# Reading the interface of a minibinder against a DUF1488 protein

The target is a DUF1488 family protein from Rhizobiaceae: MAGTPCPEFDWRIDLDALVFEHRASGSRCFVHRLAFRSLTGEPSPSRETCIDWFNAHHDAFTAAAAAKAARGVSAGNAFNLNSRDIRRGSRP

The starting design is an 87-residue minibinder: MSLEEKVKKKLLKHKDELAKVGIDIEKDKLTVESDEEDILTLRIFKEGMKYRINIIVSKLTGKAHVLELNPPAREALKKILSGNLFN

Backbone model:
């Protein structure tokens, strides 16, 4: 659905991960390149491929962050989203 | 020996080095966060702190990747877990 703007994100080279902010919990969410490998099916997705996929599917990432925060697995500043979290976020 | 057990063994071998960066591997719990077909995600929950460290292991390559915001702890973990975790 194209009605929601893509959240602001950054690529952390030192972590090899995409980072975006989940406003409801006040936490940063990290998505490692390996999660994108699983989601895209490409064995070694480039940074650009990961970013393009994120932009195309950003609602799934936001939903995944909300669901994981609701499970109480996050405290403080940040938590990881793996490919399983994100696949769950693309389903109602 | 599972990949989780191999990671735990390596961390325990270097417990003194980890203690210098604030990780007490005997007290801080290492658990499985997610176990997928090609990716094992582990976490270290630091008791008394409101955060956790993720260790992401590729089941295809045996390589570990460290998701930790504290640079000294991240570098220590990367060094300890460098190389191939397969036997």
């Amino acid at each position: 659905m194209a009605g929601t703007p893509c959240p602001e994100f950054d690529w952390r080279i030192d972590l090899d991960a995409l980072v975006f902010e989940h406003r409801a919990s006040g936490s940063r969410c990290f998505v490692h390149r390996l999660a994108f490998r699983s989601l895209t099916g490409e064995p070694s997705p480039s940074r650009e491929t990961c970013i393009d996929w994120f932009n195309a599917h950003h609602d799934a990432f936001t939903a995944a962050a909300a669901a994981k925060a609701a499970r109480g697995v996050s405290a403080g500043n940040a938590f990881n989203l793996n490919s399983r979290d994100i696949r769950r976020g693309s389903r109602p | 020996m599972s990949l989780e057990e191999k990671v735990k063994k390596k961390l325990l071998k270097h417990k003194d080095e980890l203690a210098k960066v604030g990780i007490d591997i005997e007290k801080d719990k290492l658990t499985v966060e997610s176990d997928e077909e090609d990716i094992l995600t582990l976490r270290i929950f630091k008791e008394g702190m409101k955060y956790r460290i993720n260790i992401i292991v590729s089941k295809l390559t045996g390589k570990a990747h460290v998701l930790e915001l504290n640079p000294p702890a991240r570098e220590a973990l990367k060094k300890i877990l460098s190389g191939n975790l397969f036997n």

All structures and binding effects here come from computer models of the interface, not from measurements.

Binder residues I39, I56, H65, L67 and L69, mostly on strands, cover a largely nonpolar patch formed by target L15, F30, H32 and L34. Binder E33, E36 and R74 add salt bridges to target K68, R87 and D14, respectively. Each mutant is made from the best design so far.

## 1. R52F

Binder R52, in a loop, only grazes target V73, S74 and F79. Judged against the starting design, the mutant's predicted hold is firmer. F52 rests against target S74, F79 and N80, a surface that probably suits a flat, nonpolar ring better than a flexible, charged chain. R52F is carried forward.

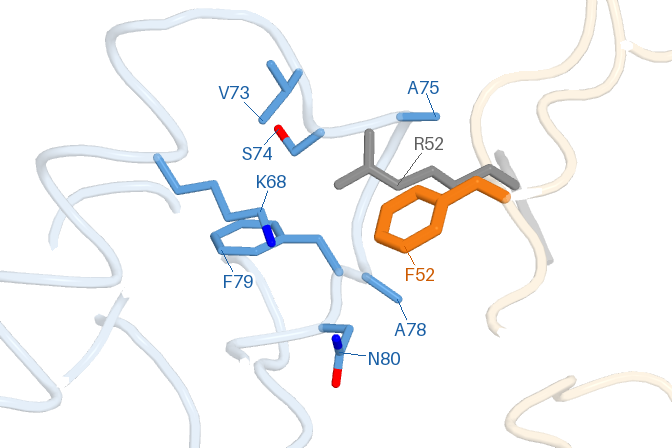
R52F, with the old side chain gray, the new one orange and target residues, including S74, F79 and N80, blue. In every panel, a dashed line is a polar contact in that particular model; the description keeps to bonds found in a majority of the models.

## 2. L69E

Binder loop residue L69 leans on target F30. The mutant is predicted to perform on par with the best design so far. E69 still touches F30 and forms salt bridges with target R12 and R28, while binder L67 trades target L15 for H32. The bridges may only repay the cost of stripping water from the carboxylate. L69 stays.

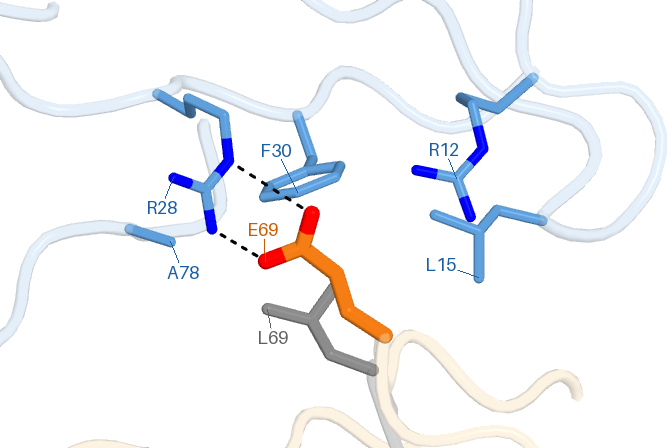
L69E with target R12, L15, R28 and F30.

## 3. F52P

Proline replaces the binder ring that lies against target S74, F79 and N80. This mutant is expected to underperform the best design so far. P52 merely brushes target A78. Lost packing is the likely cause, though proline may also constrain the loop. F52 stays.

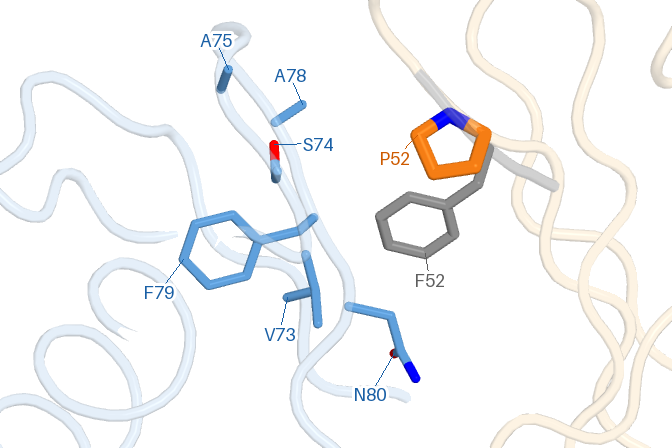
F52P with target S74, A78, F79 and N80.

## 4. L69Y

Binder L69, in contact with target F30, becomes tyrosine. The mutation shifts predicted binding very unfavorably. The mutant cannot be placed reliably on the target, so there are no new contacts to interpret. The ring may be too bulky for a site that accepts leucine and glutamate. L69 stays.

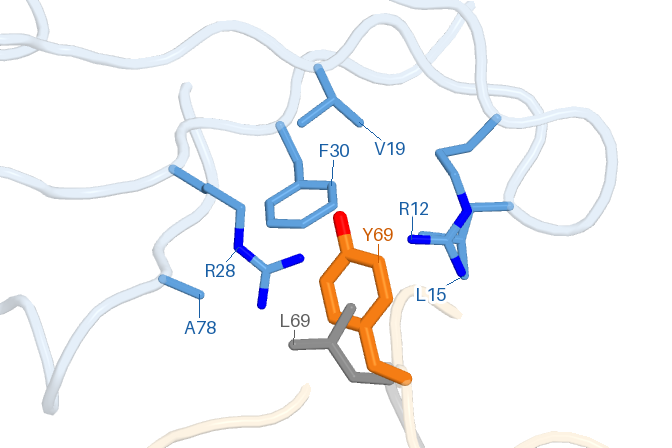
L69Y laid onto the earlier design's pose, with target R12, R28 and F30.

## 5. S58D

Binder S58, on strand 3, hardly reaches target L34. Compared with the best design so far, the mutant's modelled hold is far firmer. D58 sits against L34 and forms a salt bridge with target R37, which also gains a hydrogen bond from the backbone of binder D38. The short acid plausibly holds the arginine where both interactions can form. S58D is carried forward.

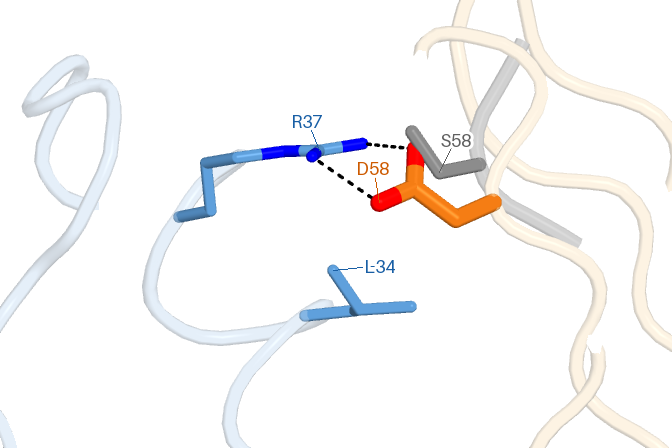
S58D with target L34 and R37.

## 6. L69E

With D58 now present, binder L69 still lies against target F30 and again becomes glutamate. In the prediction, the mutant performs about as well as the best design so far. E69 keeps that contact and bridges to target R12 and R28 as before, suggesting that new charge pairs need not bring a net gain. L69 stays.

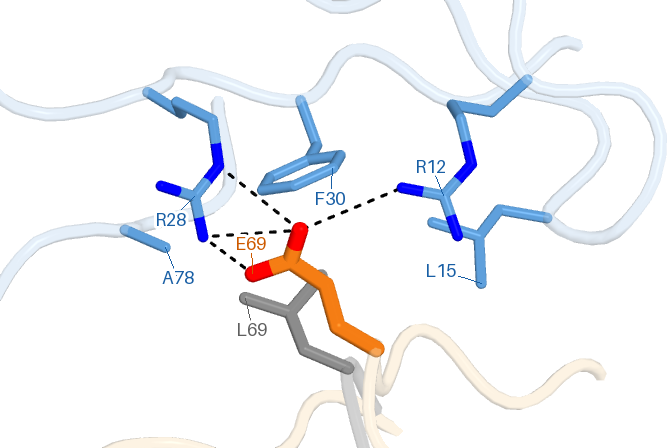
L69E with target R12, R28, F30 and A78.

## 7. D58E

Binder D58, which touches target L34 and pairs with R37, is lengthened by one methylene group. The mutant falls short of the best design so far in computed binding. E58 keeps the salt bridge, but target R37 loses its contacts with binder L60 and the D38 backbone. Reach seems to matter as well as charge. D58 stays.

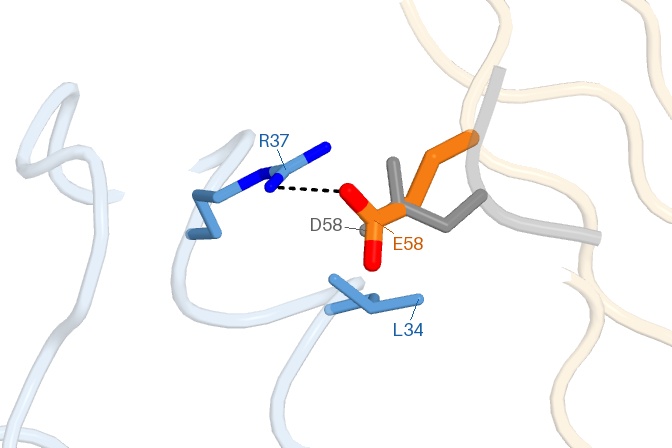
D58E with target L34 and R37.

## 8. S34D

Binder S34, on strand 1, hydrogen-bonds to target N82. Aspartate here leaves predicted binding about where it was. D34 touches N82 and forms a salt bridge with target R84, but the hydrogen bond goes, and binder I56 no longer packs against target L34. Gains and losses may cancel. S34 stays.

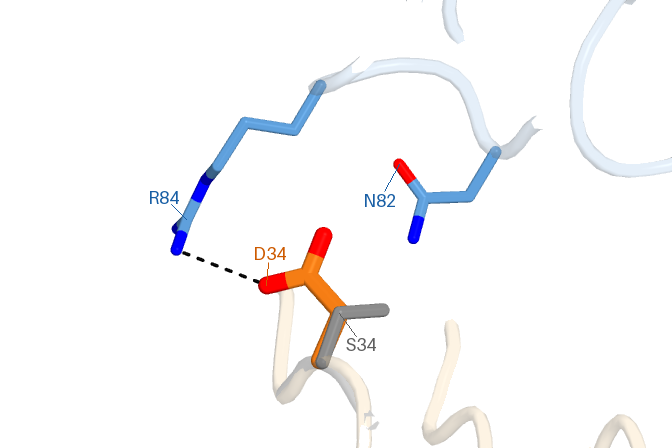
S34D with target N82 and R84.

## 9. E33R

Binder E33, on strand 1, pairs with target K68 and hydrogen-bonds to N80 and N82, although it lies near the like charge of target D85. The mutant's predicted hold is looser than that of the best design so far. R33 pairs with D85 but sits near positive K68 and lacks the hydrogen bonds. Since either charge meets both attraction and repulsion, those bonds may decide the difference. E33 stays.

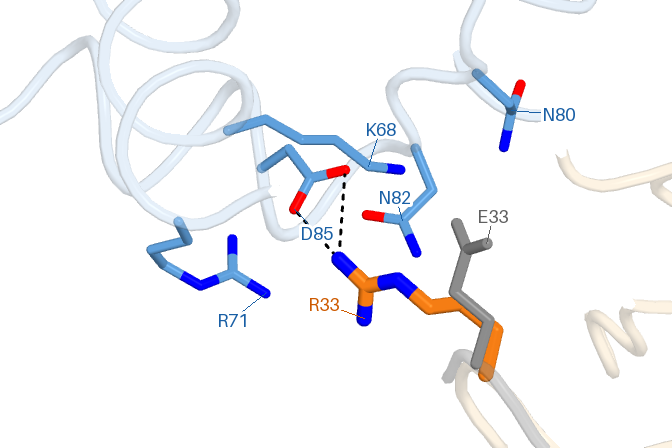
E33R with target K68, N80, N82 and D85.

## 10. K50Q

At this stage, binder loop residue K50 only skims target A75 and G76. The mutant is expected to perform on par with the best design so far. Q50 settles against A75 and makes a backbone-to-backbone hydrogen bond with G76. Lysine makes the same contacts in the starting design, so they probably depend little on this change. K50 stays.

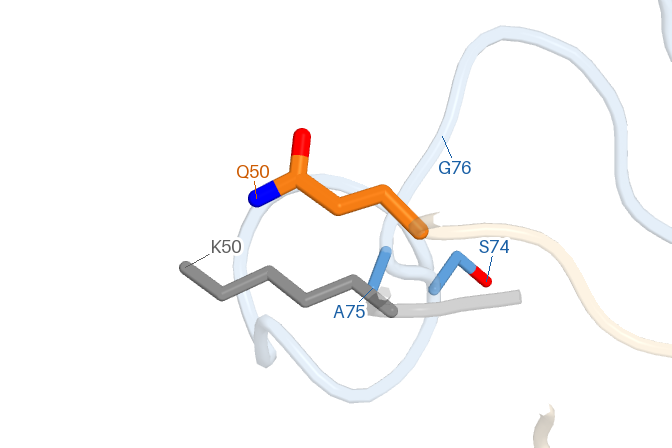
K50Q with target S74, A75 and G76.

## 11. D58Y

Tyrosine replaces the binder aspartate that contacts target L34 and pairs with R37. This mutant is predicted to underperform the best design so far by a wide margin. Y58 touches both residues and hydrogen-bonds to R37, but the salt bridge is gone, as are that arginine's contacts with binder L60 and the D38 backbone. Losing the charge too may explain why tyrosine costs more than glutamate, despite a new contact between binder Y51 and target N77. D58 stays.

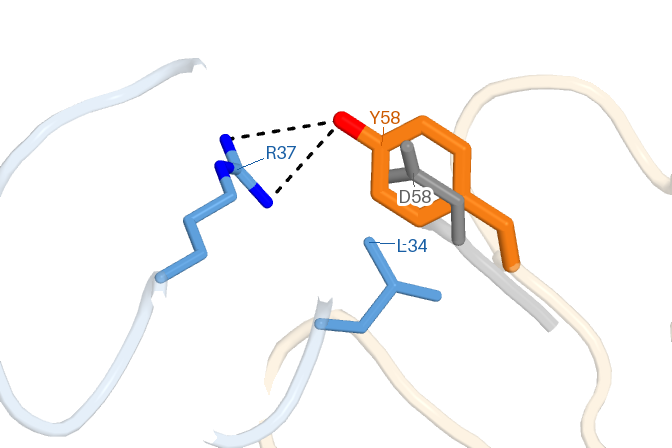
D58Y with target L34 and R37.

## 12. R74Y

Binder R74, on helix 2, lies against target D14 and L15, pairing with D14 but sitting near positive target R12. The mutation leaves computed binding essentially unchanged. Y74 keeps the L15 contact and hydrogen-bonds to the D14 backbone. That bond and relief from repulsion may offset the lost salt bridge. R74 stays.

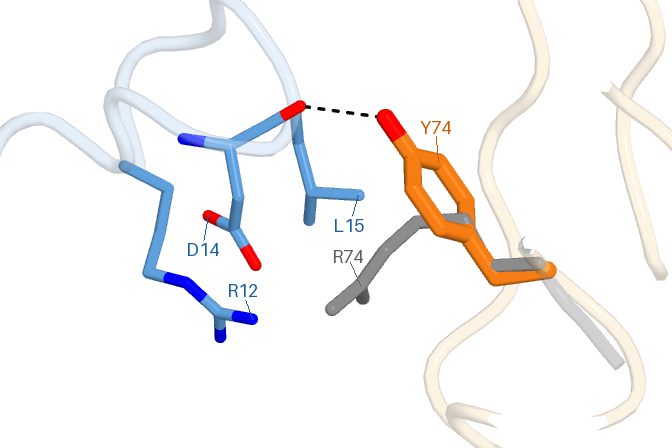
R74Y with target R12, D14 and L15.

## 13. E68S

Binder E68, in a loop, makes only glancing contact with target L15. Judged against the best design so far, the mutant's modelled hold is firmer. S68 is just as marginal a contact. Elsewhere, binder R43 gains packing with target V73, binder E33 loses its hydrogen bonds to target N80 and N82, and binder D38 loses a salt bridge to target R37. These contacts do not explain the gain. E68S is carried forward.

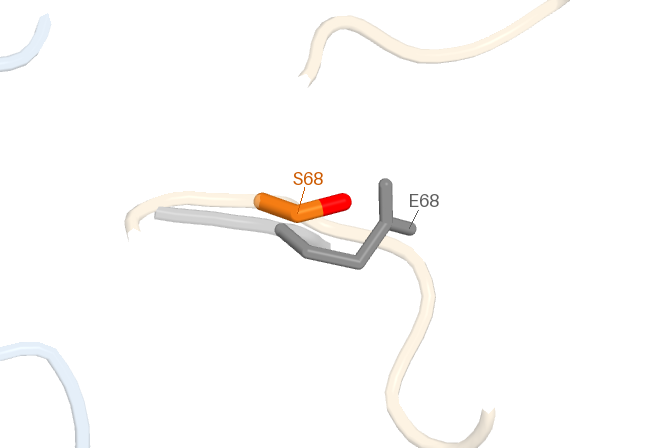
E68S, with no target residue near enough to draw.

## 14. L60Y

Binder loop residue L60 rests on target R37. The mutant's predicted performance is level with the best design so far. Y60 rests on the same arginine and finds no new partner, so the larger ring seems to add little. L60 stays.

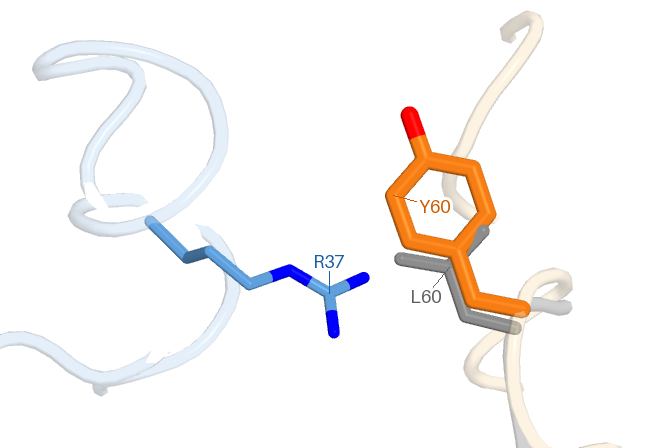
L60Y with target R37.

## 15. F52V

Binder F52 now nestles among target F30, A78, F79 and N80. With valine there, the binder is expected to underperform the best design so far. V52 scarcely reaches A78, and binder R43 loses its packing with target V73, although binder D38 regains its bridge to target R37. Valine is nonpolar but probably too small to fill the site. F52 stays.

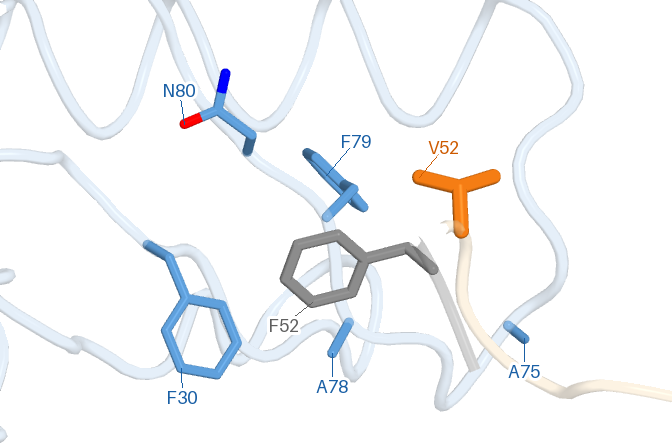
F52V with target F30, A78, F79 and N80.

## 16. E4A

Binder E4, on helix 1, has no lasting contact with the target. Alanine leaves predicted binding about where it was. A4 has no lasting contact either, which likely explains the indifference. E4 stays.

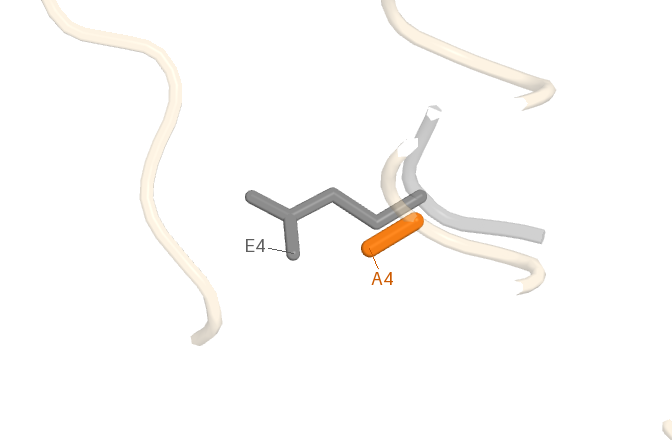
E4A, with no target residue near enough to draw.

## What this target wants from a binder

The best design overall carries R52F, S58D and E68S. Its interface is modelled with confidence, and it is predicted to bind far better than the start.

Its sequence is: MSLEEKVKKKLLKHKDELAKVGIDIEKDKLTVESDEEDILTLRIFKEGMKYFINIIVDKLTGKAHVLSLNPPAREALKKILSGNLFN

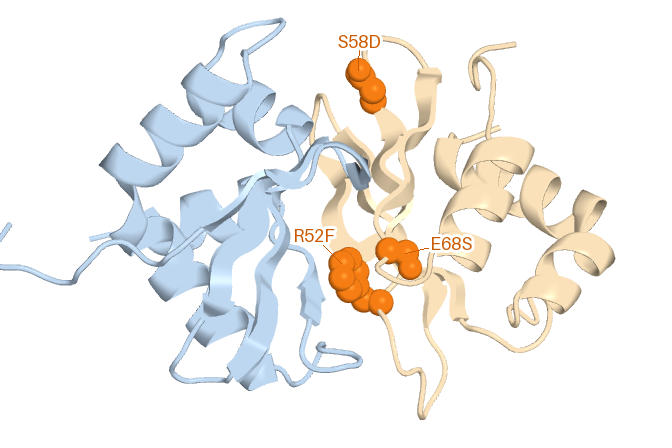
The final complex, with the target pale blue, the binder pale orange and side chains that differ from the start as orange spheres.

The predictions favor a short acid at binder position 58, facing target R37, and a phenylalanine ring at 52, against target F30, A78, F79 and N80. They prefer glutamate to arginine at binder position 33, beside target K68, and serine to glutamate at 68, for unclear reasons. Binder I39, I56, H65 and L67 cover the nonpolar patch and E36 pairs with target R87, though none of these is varied here.

The predictions disfavor glutamate and especially tyrosine at binder position 58, arginine, proline or valine at 52, and tyrosine at 69, where leucine and glutamate do about equally well. The mutations tried at binder positions 4, 34, 50, 60 and 74 change little. Across the series, a new salt bridge alone does not ensure better predicted binding; the side chain's fit and its effect on neighboring contacts appear to matter too.